The target was an oxidoreductase C-terminal domain-containing protein from Actinomycetes, possibly a single domain of it. Its binding site was a largely hydrophobic set of strands bordered by loops and short helices, and the binder was a nanobody of 113 residues.

Target: MPWFWSDQFDLKLQIAGLWTGHDYYVVRGVPERESFSVLYYRDDDLMAVASVNAPSDYMVVRKALTQESTIRAEDARDVSVSLRELIRPLPGNVRRRRRRP

Starting nanobody: EVQLVESGGGVVQPGGSLRLSCVASRIDFEASFIAWYRQTPGNQRDWLATIMPGGPNIYADSVKGRFTVSRDNAKNTVYLQMNSLRPEDTALYYCRDLLSSYWGQGTLVTVSS

Modelled complex:
Amino acid sequence: MPWFWSDQFDLKLQIAGLWTGHDYYVVRGVPERESFSVLYYRDDDLMAVASVNAPSDYMVVRKALTQESTIRAEDARDVSVSLRELIRPLPGNVRRRRRRP
Amino acid sequence: EVQLVESGGGVVQPGGSLRLSCVASRIDFEASFIAWYRQTPGNQRDWLATIMPGGPNIYADSVKGRFTVSRDNAKNTVYLQMNSLRPEDTALYYCRDLLSSYWGQGTLVTVSS
């Protein structure tokens, strides 16, 4: 998965997954504290996260994308619940589709 | 290397509007994370807004409702539309590519009577 750290100034960007082909997104976080994440979805499938100064969100979504798990968009819209508590397994007979190059 | 060039700064009266441009080159523009900042003398640069790939625009509370960011992928350009300008908006305005951490050179906005 693509991964990048900005080591200068006050914004650190971390990306997991590929957002290309998404049809909607969910924004979480506290912009006035310069800490937020964008979760990208296609057909209710979680595809990617881009996190700014939000390493916990990044790690949770990275785990979900790599371990046949997901975070449902309707749950992620409730920003009062941490993403870690929202991880759910994909159905046992369905595997995450291969990412496009 | 990434290059960012801001333009569109100038002198404007309070209550006026101004649109800044940030032309980016030598980057994958549609996948870029471009942010706007401003700086007054003696202070650190303040973050204003970020355009994320795929469309969300995230704003600092200080400018939400007055400033709008947009992009034109055909021109590799990010815009900052500034409305209802106030004297405290007087600053050097910079764009920044968050992946490369490169900055533009800045464009000066002066809001005065």
């Amino acid at each position: 998965m693509p991964w990048f750290w900005s080591d200068q100034f006050d914004l650190k960007l971390q990306i997991a997954g590929l957002w290309t082909g998404h049809d909607y997104y969910v924004v979480r976080g506290v912009p006035e504290r310069e800490s937020f994440s964008v979760l990208y979805y296609r057909d209710d499938d979680l595809m990617a996260v881009a996190s700014v100064n939000a390493p916990s969100d990044y790690m949770v979504v990275r785990k979900a994308l790599t371990q046949e798990s997901t975070i449902r968009a309707e749950d992620a819209r409730d920003v009062s619940v941490s993403l870690r508590e929202l991880i759910r397994p994909l159905p046992g007979n369905v595997r995450r589709r291969r990412r496009r190059p | 290397e990434v290059q960012l060039v801001e333009s569109g700064g100038g002198v404007v009266q309070p209550g006026g509007s101004l649109r800044l441009s940030c032309v980016a080159s030598r980057i994958d523009f549609e996948a870029s994370f471009i942010a706007w900042y401003r700086q007054t003398p003696g202070n650190q640069r303040d973050w204003l807004a970020t355009i994320m790939p795929g469309g969300p625009n995230i704003y600092a509370d200080s400018v939400k409702g007055r400033f709008t960011v947009s992009r034109d992928n055909a021109k590799n350009t990010v815009y900052l539309q500034m409305n209802s300008l106030r004297p405290e908006d007087t600053a050097l305005y910079y764009c920044r590519d968050l992946l490369s951490s490169y900055w533009g050179q800045g464009t000066l906005v002066t809001v005065s009577s």

Every structure and change in binding described here was predicted by computation, and none was measured. Numbering runs sequentially along each chain and follows no antibody scheme. At the start, the binder's CDR1 lay against target L13, I15 and A50, its CDR2 reached from W19 across to F36, and its CDR3 met L11 and L13. Each mutant was compared with the parent sequence, meaning the best design up to that point.

A31F+I58L was predicted to make a better binder than the starting sequence. In CDR1, A31 had only grazed target W19, whereas the larger F31 rested against it. In CDR2, L58 kept the contacts of I58 with target P31 and F36 but gave up V27. The pose shifted, and framework Y37 gained a hydrogen bond to target E34 while binder P53 lost one to Y40. Covering the tryptophan may have helped, but neither change was tested alone. Both entered the parent sequence.

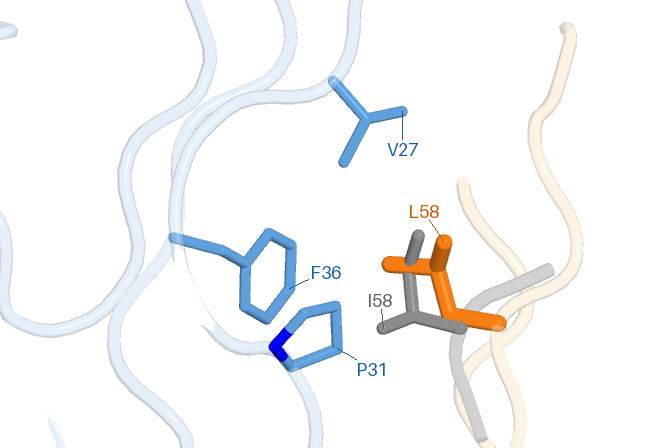
I58L beside target V27, P31 and F36, with the old side chain gray, the new one orange and target residues blue. The close-ups each come from a single predicted structure, whose polar contacts are dashed; only those that persist from model to model count as bonds in the text.

With G55S+R96A, binding was expected to weaken greatly. G55 in CDR2 had made a backbone hydrogen bond to target Y40, while serine merely brushed H22 and Y25. R96 in CDR3 had hydrogen-bonded to the backbone of target F9 and leaned on L11, and the short alanine held no lasting contact. The pose moved, and either loss could have contributed.

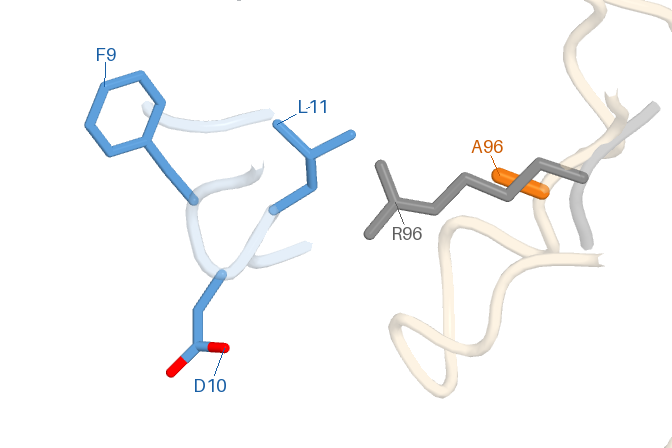
R96A with target F9, D10 and L11.

For L99E, the computed call was worse. Both side chains at this CDR3 position touched target L13, so the contacts alone did not explain it. A carboxylate beside a leucine probably gave up water without finding a polar partner.

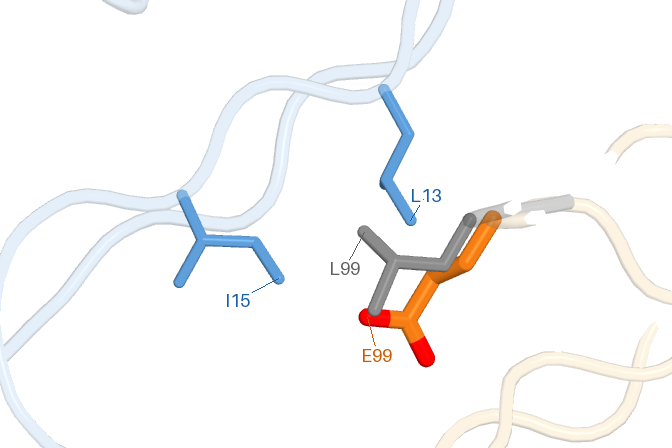
L99E with target L13 and I15.

For G55K+L98I, the predicted verdict was strongly unfavorable. The mutant could not be placed reliably on the target, so its contacts were unknown. In the parent sequence, L98 in CDR3 had only skimmed target L11 and L13, while G55 bonded to Y40. That made the long lysine the likelier cause, although the pair could not be separated.

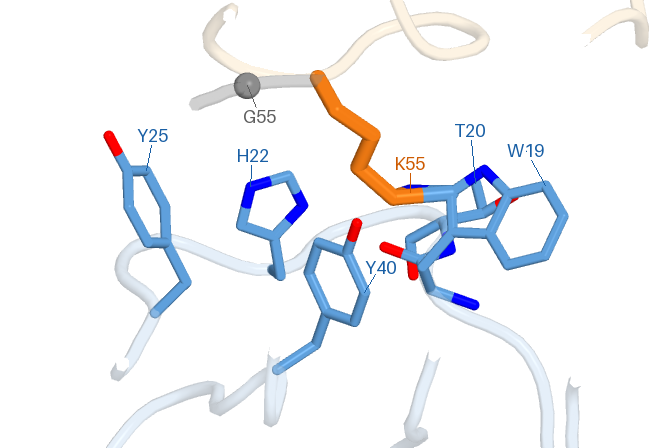
G55K with target W19, T20, H22, Y25 and Y40.

S101N improved the modelled binding. S101 in CDR3 had had no stable partner, whereas asparagine formed a hydrogen bond to the backbone of target L11. Its longer side chain presumably brought an amide within reach of the main chain. N101 joined the parent sequence.

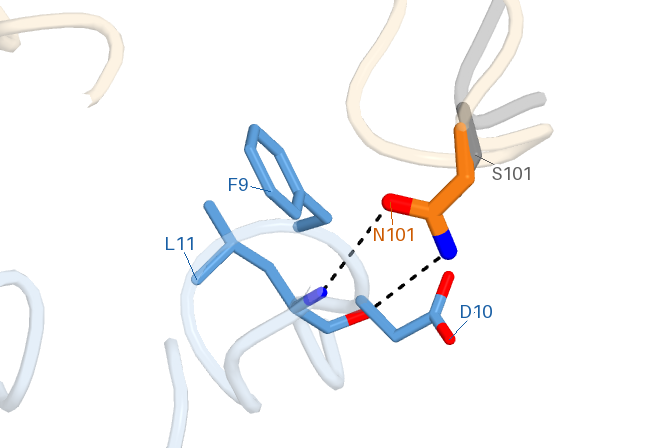
S101N with target F9, D10 and L11.

P56D+L58S was predicted to make a far poorer binder than the parent sequence, and it gave no dependable pose. In CDR2, P56 had sat against target Y25 and V38, and L58 against P31 and F36. An acid and a small alcohol were probably poor cover for this nonpolar surface.

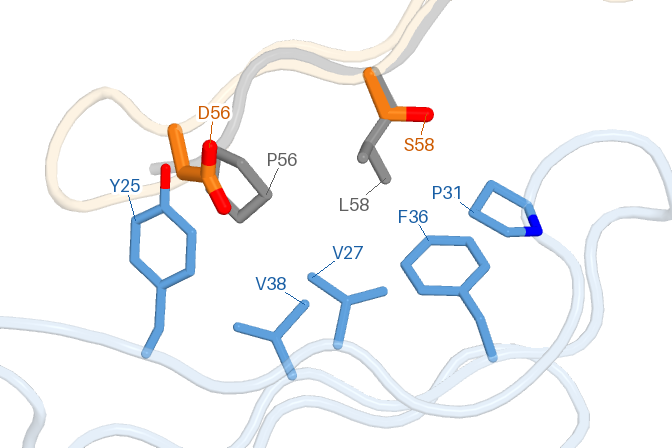
P56D+L58S laid onto the earlier design's pose, with target Y25, V27, P31, F36 and V38.

With L99G+N101D, binding was expected to drop sharply. Glycine left target L13 almost untouched, and D101 lost the hydrogen bond to L11, lying only loosely by F9, D10 and L11. Unlike asparagine, aspartate has no side-chain hydrogen to donate, and target D10 may have repelled it. Binder R96 also left F9 for a salt bridge with target E34, which evidently did not make up the losses.

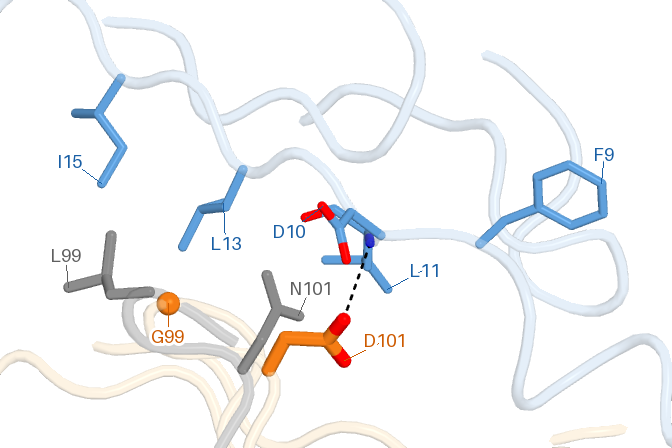
L99G+N101D with target F9, D10, L11, L13 and I15.

For G54P, the computed call was much worse. G54 in CDR2 had made a backbone hydrogen bond to target H22. Proline instead touched W19, H22 and Y40 and bonded through its backbone to Y40, but binder G55 lost its own bond to Y40, M52 left F36, and R96 no longer lay against F9. The rigid ring probably distorted the loop, so added local contact came at a cost elsewhere.

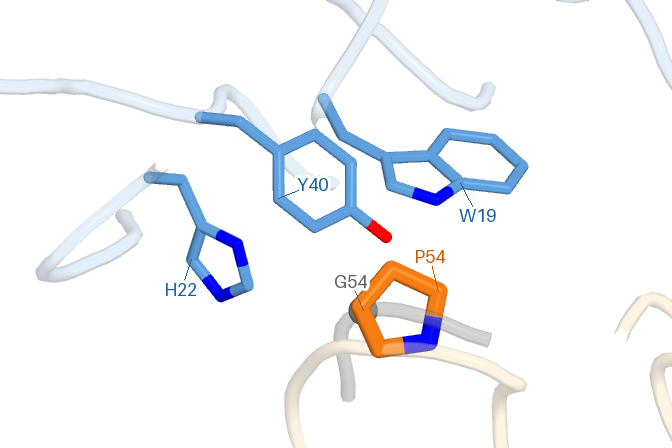
G54P with target W19, H22 and Y40.

For F33Y, the predicted verdict was favorable. The CDR1 ring stayed against target L13, I15 and A50 and lost its contact with W19. No hydrogen bond to the target appeared for the new hydroxyl, so the contacts left the gain unexplained. Y33 was carried into the parent sequence.

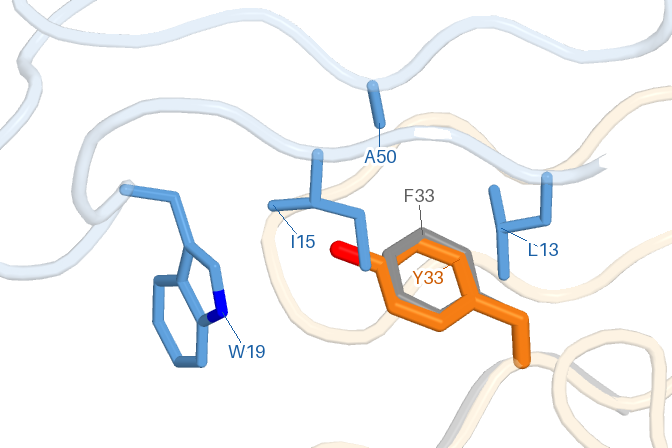
F33Y with target L13, I15, W19 and A50.

G55V greatly reduced the modelled binding. Valine lay against target Y25 and Y40 but lacked the glycine's backbone hydrogen bond, and neighboring P56 came away from V27 and V38. Binder P53 gained a bond to Y40, without rescuing the mutant. This lone change, in line with the serine and lysine mutants, suggested that the loop needed glycine's small size or backbone freedom here.

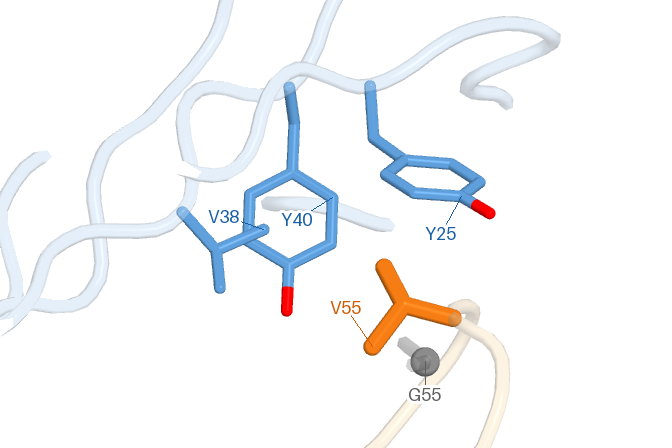
G55V with target Y25, V38 and Y40.

P56Y+R96S was predicted to bind far more poorly than the parent sequence. P56 had by now been nestled among target Y25, V27 and V38, and tyrosine reached only Y25. S96 kept none of the arginine's hold on F9 and L11. The pose shifted, and the hydrogen bonds from binder G54 to H22 and Y37 to E34 were lost too, so the damage could not be assigned to one change.

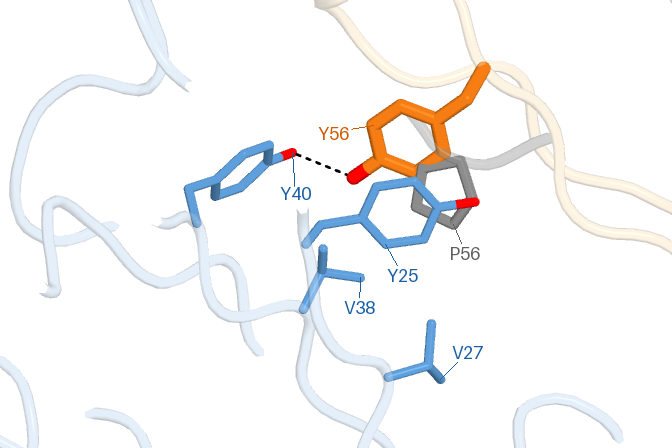
P56Y with target Y25, V27, V38 and Y40.

With P56W alone, binding was expected to weaken severely. No trustworthy pose emerged. The indole was probably too bulky for the place proline had occupied against target Y25, V27 and V38, and the loop also lost proline's constraint on its backbone.

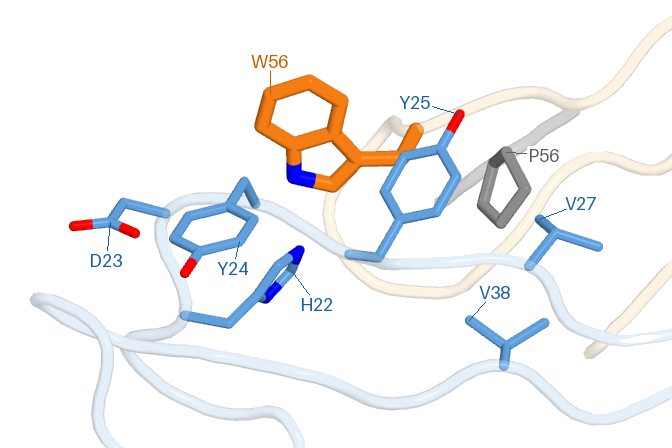
P56W with target H22, D23, Y24, Y25, V27 and V38.

For P56I+R96L, the computed call was worse. I56 touched target Y25 and Y40 but not V27 or V38, and binder G55 lost its bond to Y40. L96 still lay against F9 and L11, though it could not make the arginine's hydrogen bond. That retained nonpolar contact may explain why the decline was milder than in the other mutants at position 96, but their accompanying changes differed.

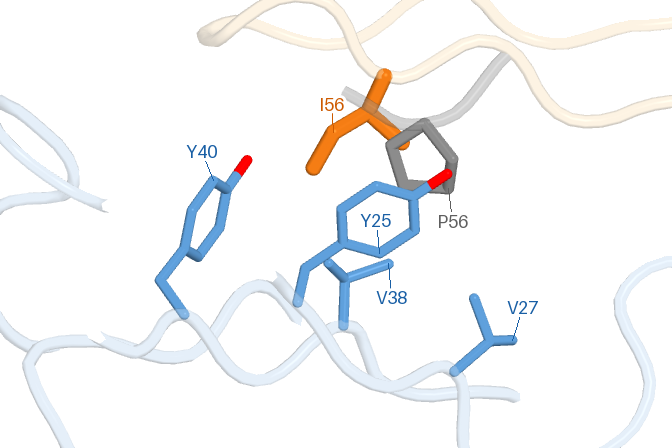
P56I with target Y25, V27, V38 and Y40.

For P56L, the predicted verdict was strongly unfavorable. Leucine kept target Y25 and V38 but missed V27, and the backbone hydrogen bond to Y40 passed from binder G55 to P53. Hydrophobicity alone was therefore insufficient, which suggested that proline also helped set the shape of the loop.

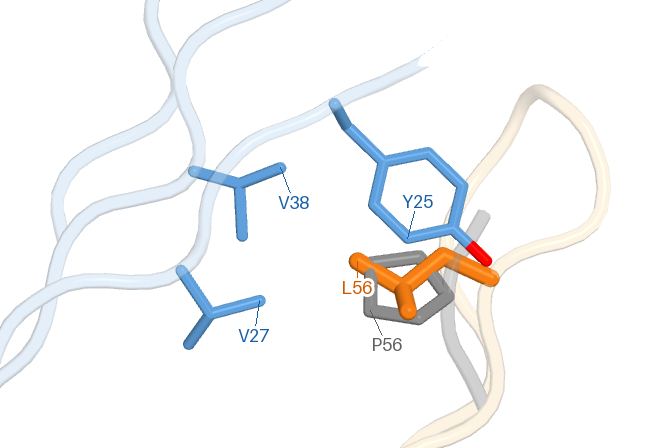
P56L with target Y25, V27 and V38.

G54I cut the modelled binding drastically, leaving no credible pose. As with proline at this position, a larger and more restricted residue probably disturbed the turn that had let G54 bond to target H22.

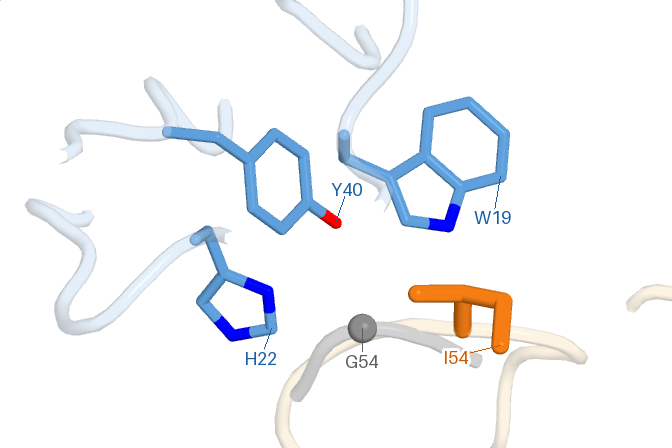
G54I with target W19, H22 and Y40.

P56W+R96I was predicted to make a much poorer binder than the parent sequence. The nanobody took a different pose, with W56 spread over target Y25, V27, P31, F36 and V38, and I96 against W5 instead of F9 and L11. The tryptophan's broad contact came with the loss of the original arrangement, a reminder that touching more residues need not mean a better fit.

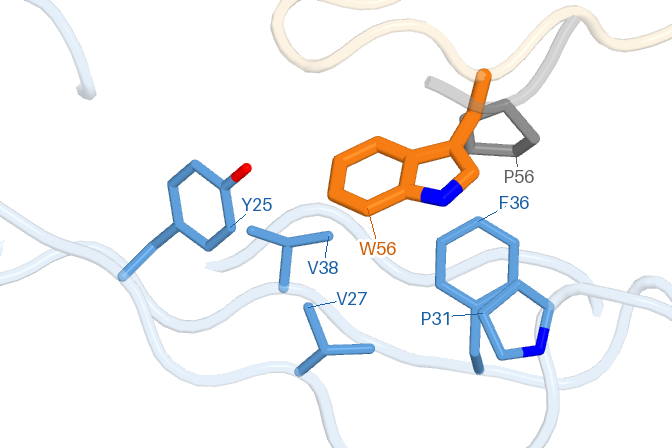
P56W with target Y25, V27, P31, F36 and V38, the old binder laid onto the new pose.

The best design was thus A31F+F33Y+I58L+S101N. It was predicted to bind far better than the start, with a confidently modelled interface.

Final nanobody: EVQLVESGGGVVQPGGSLRLSCVASRIDFEFSYIAWYRQTPGNQRDWLATIMPGGPNLYADSVKGRFTVSRDNAKNTVYLQMNSLRPEDTALYYCRDLLSNYWGQGTLVTVSS

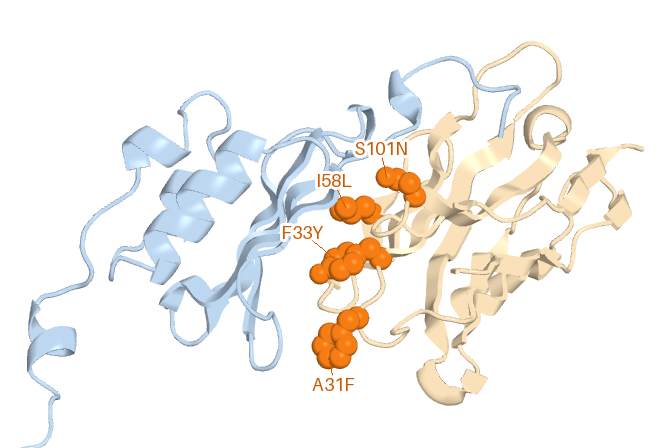
The final complex, with the target pale blue, the binder pale orange and the side chains that differ from the start as orange spheres.

Taken together, the predictions favored nonpolar cover for this target, edged with hydrogen bonds. In CDR1, that meant aromatic rings: F31 against target W19, and tyrosine over phenylalanine at 33 against L13, I15 and A50. In CDR2, they favored keeping G54 and G55, whose backbones bonded to H22 and Y40, and the compact P56 on Y25, V27 and V38, with L58 covering P31 and F36.

In CDR3, they favored hydrophobic L99 against target L13 and a neutral amide at 101 for the backbone of L11. They also supported keeping R96, long enough to lie along F9 and L11 and bond to the F9 backbone, although it was never changed alone. The untested framework supplied further contacts, with Y37 and W47 around target E34, and Q44, R45 and W103 against F9. By these predictions, the things to avoid were acids facing the hydrophobic surface, shortened CDR3 side chains, and replacements in the G54–G55–P56 turn, even those that added local contact.